Q: What is the target, and where is the site?

A: It is a CoA-binding protein from the Terrabacteria group, possibly just one domain. The site spans strands, loops and helices. Computation, not experiment, supplies every structure and binding verdict here.

Q: The target sequence is MANAIAVIGASSNPRKYGNIALKAWRETPWTVYAVNPREDEIEGTPAYDSVLDIPGEVDFATLYVPPRVGFEVADEVIEKGVGAVYLNPGTESPELRRKLEDAGIEVIEACSIIASRQFR

The starting binder, a nanobody numbered sequentially, is QVQLVESGGGLVQAGDSLRLSCAASGRTNGILYVGWFRQAPGKERERVASINILEFKTDYADSVKGRFTISRDNAKRTLYLQMNTLKPEDTAVYYCAARRGLGDLYWGQGTQVTVSS

Here is the predicted structure of the unmutated complex.
């Protein structure tokens, strides 16, 4: 029903942006999925090993991972078929942007925590 | 991949209202831009109203501001255009459009709106 976003690099650590982003997007009407292969549960909800393990459709993703991890998961993001990706500060690189755009994905190089405020 | 089907067009008199609907089906995830366009005979297709979901931004052509309202029901994957205070100048084929990611716009087949004096 609502638009859906995957937080790739979600975290149980409240000092990490992946935790702050998960909480910020949950204040919106959007469906929010947590992705982190090292955790089973984050903030009371399941954490998926991959965006591909999410059982529903996903409209876009926000990445809170180092650039090399972002490049590693890019194929999964492309396969899931999201329409847009936020590349947060510290995640972006020209190579990652090009890879996603070549696959037809819109790339937003911006902080998705700030962007979430538009949907509250 | 995405099919768009418009409905609700017809023949009306100046001053009347119409509501157009556009149903989206197929691969609809990742559609983050939707809009209504129109094309009058002998003229280029022009944007009437649009929603950019990522920017939370709704835009209208100057000629329809205050009279037309775009809205959507995301649960039904349906886009609407409420057209009030219709004028003969609004006569056109109205098209629904959607964009998935960076791709080109998907288009519906169009629905005719005719406004008589």
């Amino acid at each position: 029903m609502a638009n859906a976003i995957a937080v790739i690099g979600a975290s149980s650590n409240p000092r990490k942006y992946g935790n702050i982003a998960l909480k910020a997007w949950r204040e919106t009407p959007w469906t929010v999925y947590a992705v982190n292969p090292r955790e089973d549960e984050i903030e009371g909800t399941p954490a998926y090993d991959s965006v591909l393990d999410i059982p529903g459709e996903v409209d876009f993703a926000t990445l809170y991972v180092p650039p090399r991890v972002g490049f590693e998961v890019a194929d999964e993001v492309i396969e899931k078929g999201v329409g847009a990706v936020y590349l947060n500060p510290g995640t972006e690189s020209p190579e990652l942007r090009r890879k996603l755009e070549d696959a037809g994905i819109e790339v937003i190089e911006a902080c998705s925590i700030i962007a979430s405020r538009q949907f509250r | 991949q995405v099919q768009l089907v418009e409905s609700g067009g017809g023949l009306v008199q100046a001053g009347d209202s119409l509501r157009l609907s556009c149903a989206a089906s197929g691969r609809t995830n990742g559609i983050l831009y939707v809009g209504w366009f129109r094309q009058a005979p002998g003229k280029e297709r022009e944007r009437v109203a649009s929603i950019n979901i990522l920017e939370f931004k709704t835009d209208y052509a100057d000629s329809v501001k205050g009279r037309f309202t775009i809205s959507r029901d995301n649960a039904k994957r349906t886009l609407y255009l409420q057209m009030n205070t219709l004028k003969p100048e609004d006569t056109a084929v109205y098209y629904c459009a959607a964009r998935r990611g960076l791709g080109d716009l998907y288009w519906g087949q169009g629905t005719q709106v005719t406004v008589s004096s």

How are variants judged?

A: Each edits the binder and is compared with the reference, the best design so far.

Q: What do G30L in CDR1 and G101N in CDR3 do? Gly30's backbone hydrogen-bonds to target Asp59, while Gly101 grazes target Gly83, Gly104 and Glu106.

A: The variant ranks far worse, with no reliable pose. Either site may lack room for a side chain.

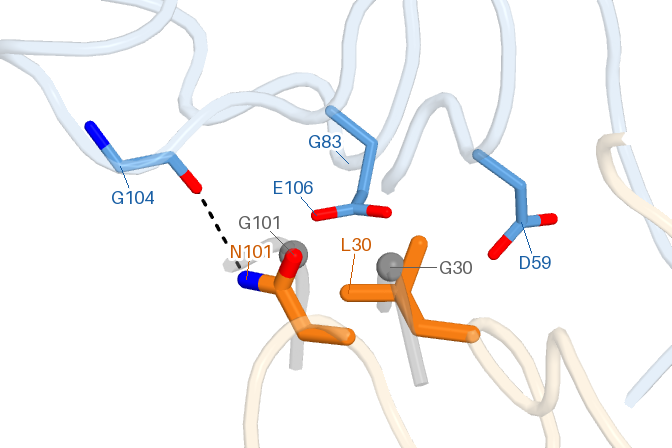
G30L and G101N near target Asp59, Gly83, Gly104 and Glu106, with old side chains gray, new ones orange and target residues blue. Dashes in these pictures mark polar contacts in a single prediction; the text follows the consensus of the predictions, so the two can differ.

Q: And L32R with G103L? Leu32, in CDR1, rests against target Phe60 and Ala84; Gly103, in CDR3, has no lasting contact.

A: Computed binding drops sharply, and the placement becomes uncertain. A long, charged arginine may suit that nonpolar patch poorly.

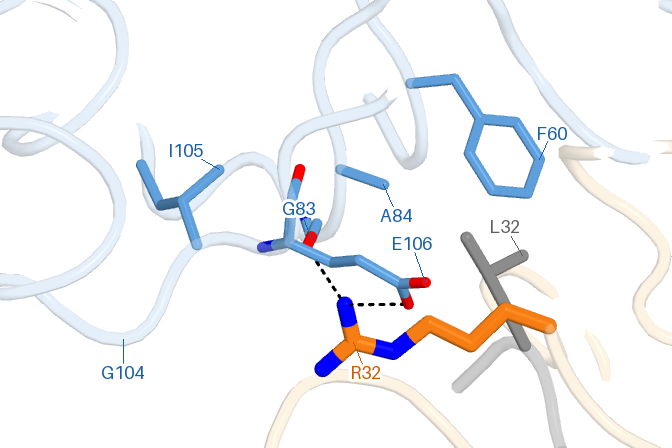
L32R near target Phe60, Ala84 and Glu106.

Q: What about L54K, G101S and L102F? Leu54, in CDR2, touches target Phe60, and Gly101 only brushes the target. Leu102 lies against target Glu101, Gly104, Ile105 and Glu106, sharing a backbone hydrogen bond with Gly104.

A: The set is predicted to be very damaging and yields no dependable pose. Charge beside the aromatic ring or bulk at 102 could be responsible.

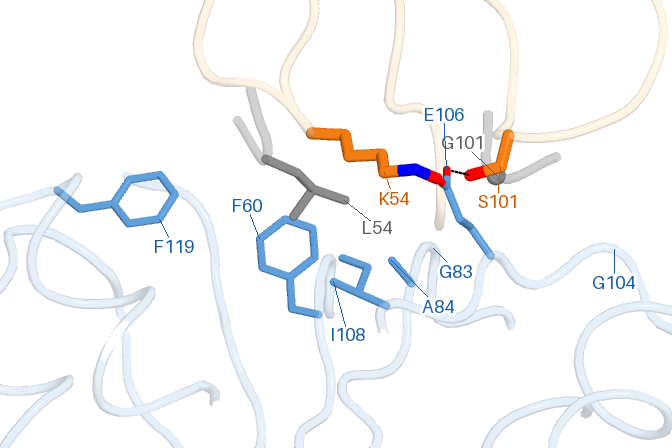
L54K and G101S near target Phe60, Gly104 and Glu106.

Q: How do L32N and G103S fare, replacing the leucine on target Phe60 and Ala84 and the contact-free glycine?

A: They rank far better and make the new reference. Asn32 still touches Phe60 and adds a hydrogen bond to target Glu106, while binder Ile53 and Leu54 reach target Trp30. A small amide plausibly suits this border between nonpolar and acidic surface. Ser103 has no steady partner, but its share cannot be separated.

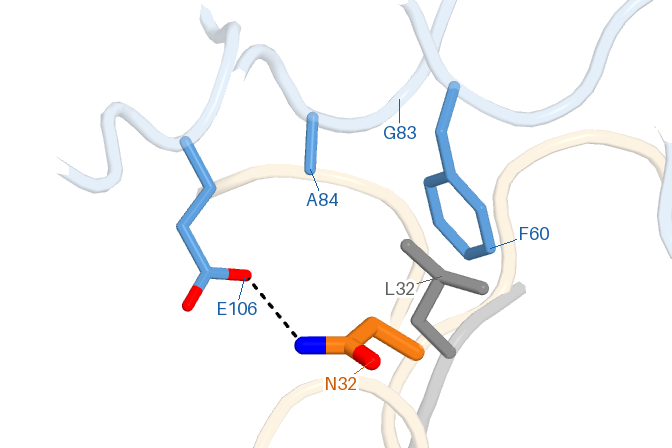
L32N near target Phe60, Ala84 and Glu106.

Q: What of N29D, N32D and L102H? Asn29, in CDR1, touches target Glu57 and hydrogen-bonds to the backbone of target Val58 and Gly81. Asn32 contacts target Phe60 and Glu106, and Leu102 covers target Glu101 and Gly104 through Glu106.

A: Computed binding goes far down, with no trustworthy pose. Both aspartates would face target glutamates, so repulsion is a likely contributor.

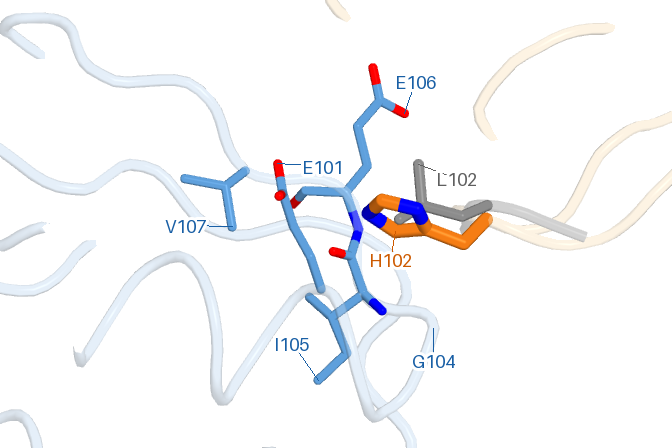
L102H, overlaid on the earlier pose, near target Glu101, Ile105 and Glu106.

Q: And F56G with K57S, in CDR2? Phe56 leans on target Gln118 and Phe119; Lys57 has no stable contact.

A: This ranks worse. Gly56 hardly reaches Phe119, and Ser57 finds no partner. Binder Asn32 shifts from target Phe60 to Gly83, and Leu54 gains target Glu106, but both Trp30 contacts vanish. Losing the ring may loosen this loop's seating.

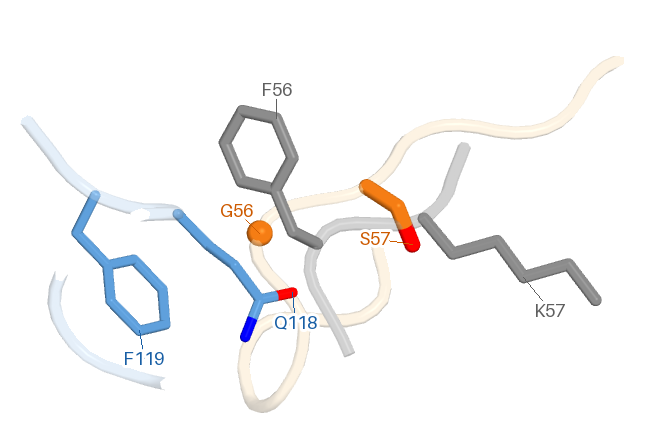
F56G and K57S near target Gln118 and Phe119.

Q: What happens with N29P and R100K? Asn29 touches target Glu57, and both it and CDR3's Arg100 hydrogen-bond to target backbone, including Gly81.

A: Computed binding goes up, and both edits carry forward. Pro29 keeps the Glu57 contact without those hydrogen bonds; Lys100 keeps its bond and touches target Gly83. Binder Arg27 gains a salt bridge to target Asp59, Asn32 meets target Ala84, and Asn52 hydrogen-bonds to target Glu106, though Ile53 leaves target Trp30. Proline may steady CDR1.

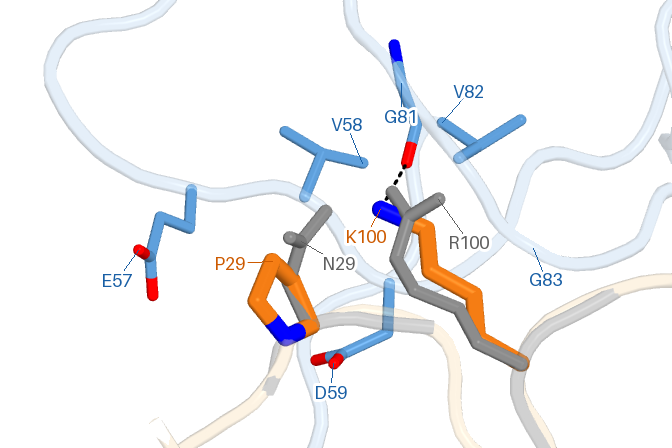
N29P and R100K near target Glu57, Asp59, Gly81 and Gly83.

Q: How about G30N and L102I? Gly30 bonds to target Asp59, and Leu102 sits along target Gly104 through Glu106.

A: The pair ranks far worse, leaving the pose unresolved. Position 30 may need glycine's flexibility, or isoleucine's branching may disturb the backbone pairing.

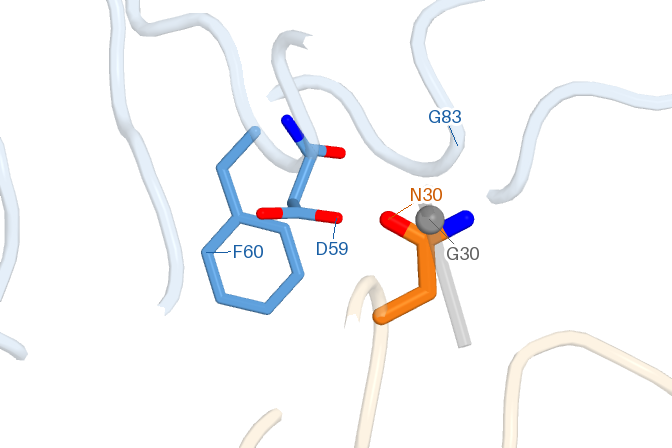
G30N near target Asp59, Phe60 and Gly83.

Q: And P29V with G30Q, at the binder's contacts with target Glu57 and Asp59?

A: They are predicted to be highly damaging, and no convincing pose emerges. Losing proline's rigidity and glycine's freedom together could reshape the loop.

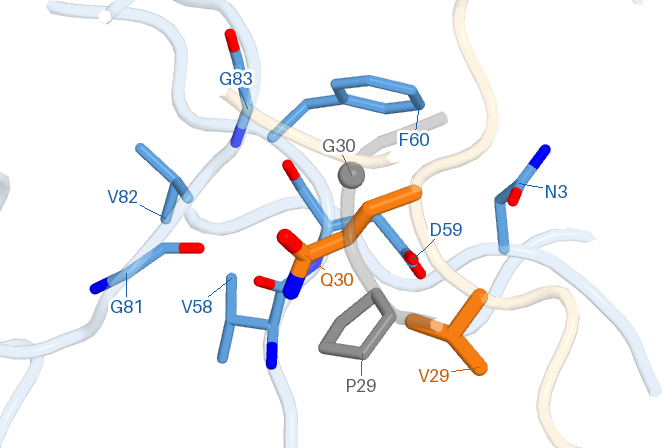
P29V and G30Q, overlaid on the earlier pose, near target Val58, Asp59 and Gly81.

Q: What do L54S and G101T do? Leu54 now nestles among target Trp30, Phe60, Tyr86, Ile108 and Phe119, its backbone bonded to Tyr86. Gly101 skims the surface.

A: Computed binding falls steeply, without a reliable pose. Serine is probably too small and polar for that hydrophobic pocket, though the threonine may also contribute.

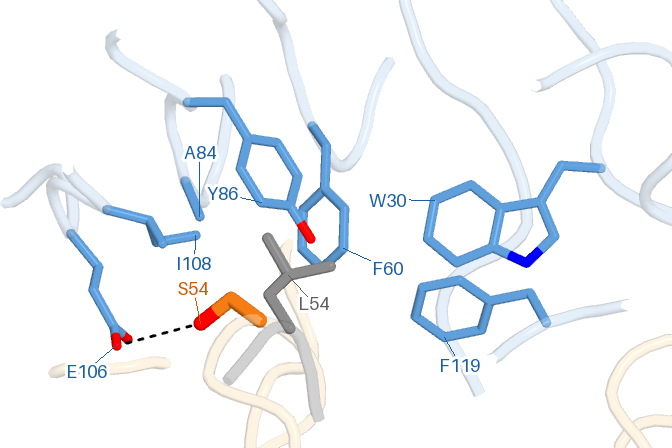
L54S among target Trp30, Phe60, Tyr86, Ile108 and Phe119.

Q: What about G30V, N32V and L102E? Gly30 bonds to target Asp59, Asn32 bonds to target Glu106, and Leu102 lies between target Glu101 and Glu106.

A: The variant ranks far worse and has no settled placement. Valine cannot make the amide's hydrogen bond, and another glutamate would presumably be repelled.

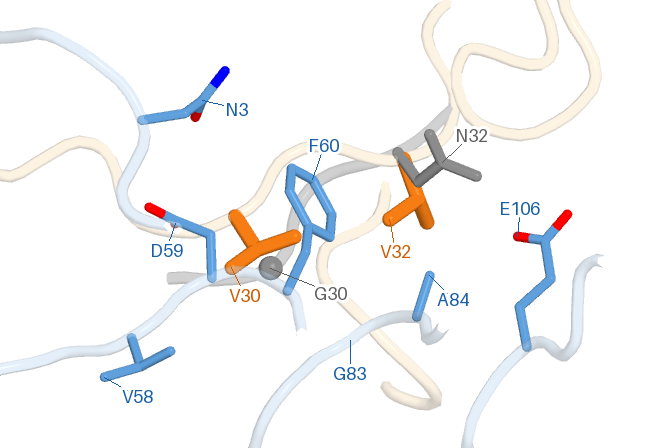
G30V and N32V, overlaid on the earlier pose, near target Asp59, Phe60 and Glu106.

Q: And E55L, F56G and L105F? Binder Glu55 touches target Ile108 and sits near the like-charged target Glu106. Phe56 contacts target Ala115, Gln118 and Phe119; Leu105, in CDR3, has no steady partner.

A: The set is predicted to be advantageous and becomes the reference. Leu55 keeps the Ile108 contact, the backbones of Gly56 and Leu54 hydrogen-bond to target Gln118, and binder Arg99 forms a salt bridge with Glu106. Phe105 stays unengaged. Relieved repulsion may explain the gain. F56G earlier appeared in a worse variant, so its value may depend on context.

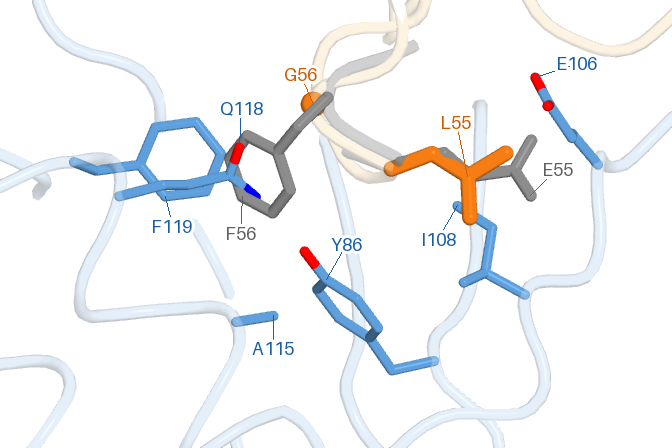
F56G and E55L near target Glu106, Ile108, Gln118 and Phe119.

Q: How do P29Y and G101T fare? Pro29 rests on target Glu57, and Gly101 lightly touches target Gly83, Gly104 and Glu106.

A: Computed binding goes far down, and the pose is uncertain. Every variant replacing Gly101 has fared similarly, suggesting a tight space, although none changes it alone.

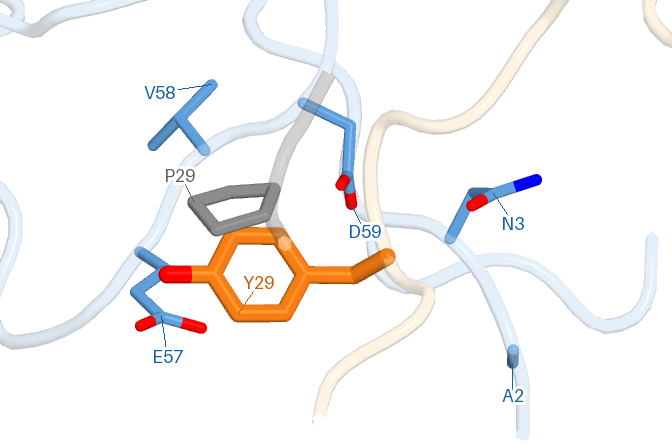
P29Y, overlaid on the earlier pose, near target Glu57, Val58 and Asp59.

Q: And G30P with I31L? Gly30 bonds to target Asp59, while Ile31 just brushes target Phe60.

A: They rank far worse, with no credible pose. Proline lacks the backbone NH that probably makes the Asp59 bond.

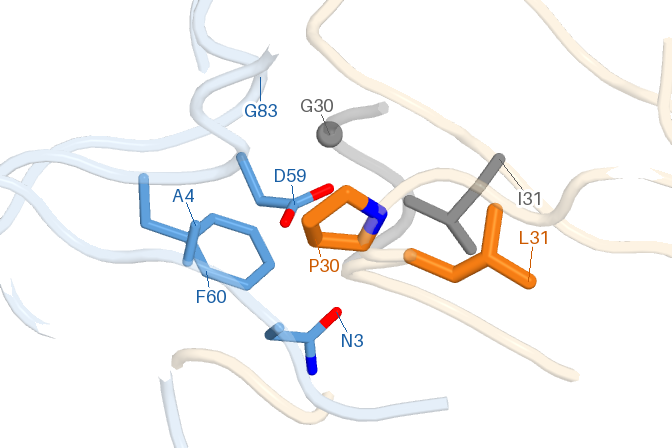
G30P and I31L, overlaid on the earlier pose, near target Asp59 and Phe60.

Q: What of P29Y, G30Q and N32H, whose old residues contact target Glu57, Asp59, and Phe60, Ala84 and Glu106, respectively?

A: The trio is predicted to be severely damaging, and no dependable pose remains. Three larger side chains may crowd CDR1.

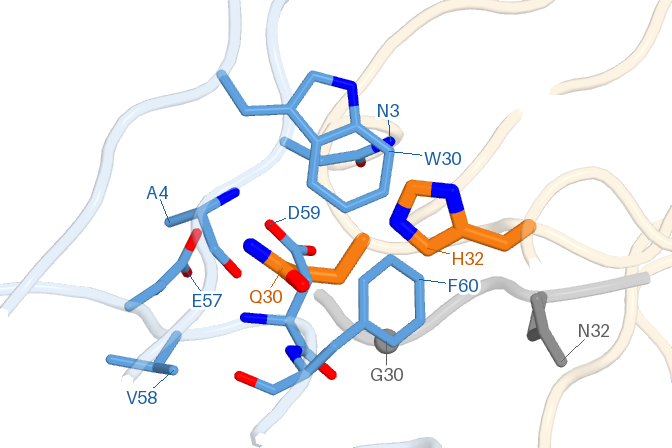
G30Q and N32H, overlaid on the earlier pose, near target Glu57, Asp59 and Phe60.

Q: And P29N with L102R? Pro29 touches target Glu57; Leu102 lies against target Glu101 and Gly104 through Glu106.

A: This ranks far worse. Yet Arg102 keeps leucine's contacts and adds a salt bridge and hydrogen bond to Glu101, and Asn29 bonds to target Gly81. Binder Ile53 and Asn74 also gain contacts. However, binder Arg27 loses its salt bridges to target Glu57 and Asp59, and Asn32 leaves target Ala84. Those losses may matter, but the contacts do not fully explain the drop.

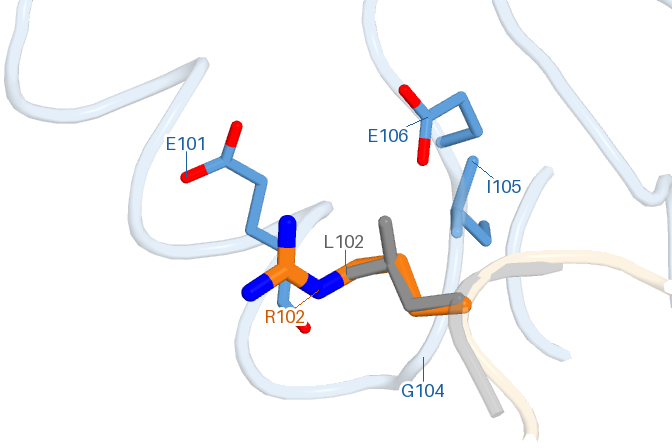
L102R near target Glu101, Gly104, Ile105 and Glu106.

Q: Which design is best overall?

A: The one carrying N29P, L32N, E55L, F56G, R100K, G103S and L105F. It ranks far better than the start, with a confidently predicted interface: QVQLVESGGGLVQAGDSLRLSCAASGRTPGINYVGWFRQAPGKERERVASINILLGKTDYADSVKGRFTISRDNAKRTLYLQMNTLKPEDTAVYYCAARKGLSDFYWGQGTQVTVSS

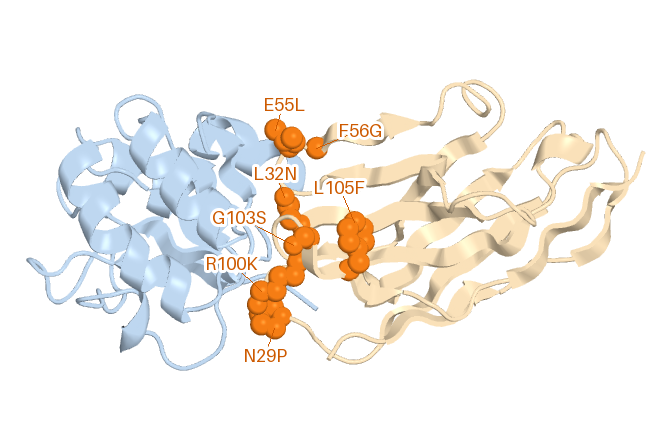
The final complex, with target pale blue, binder pale orange and changed side chains as orange spheres.

Q: What does this target want from a binder?

A: The predictions favor a hydrophobic Leu54 in the target's aromatic pocket, Leu55 against target Ile108, and Leu102 pairing its backbone with target Gly104. Around the acidic patches, they favor positive or neutral polar partners: Arg27 for target Glu57 and Asp59, and Asn32, Asn52 and Arg99 for target Glu106. Binder Pro29 and Lys100 suit the target's Glu57 and Gly81 loops.

They disfavor side chains at binder glycines 30 and 101, polar replacements for Leu54, substitutes for Leu102, and negative charge near the target's acids. Because edits always come in groups, each single-position preference remains an inference.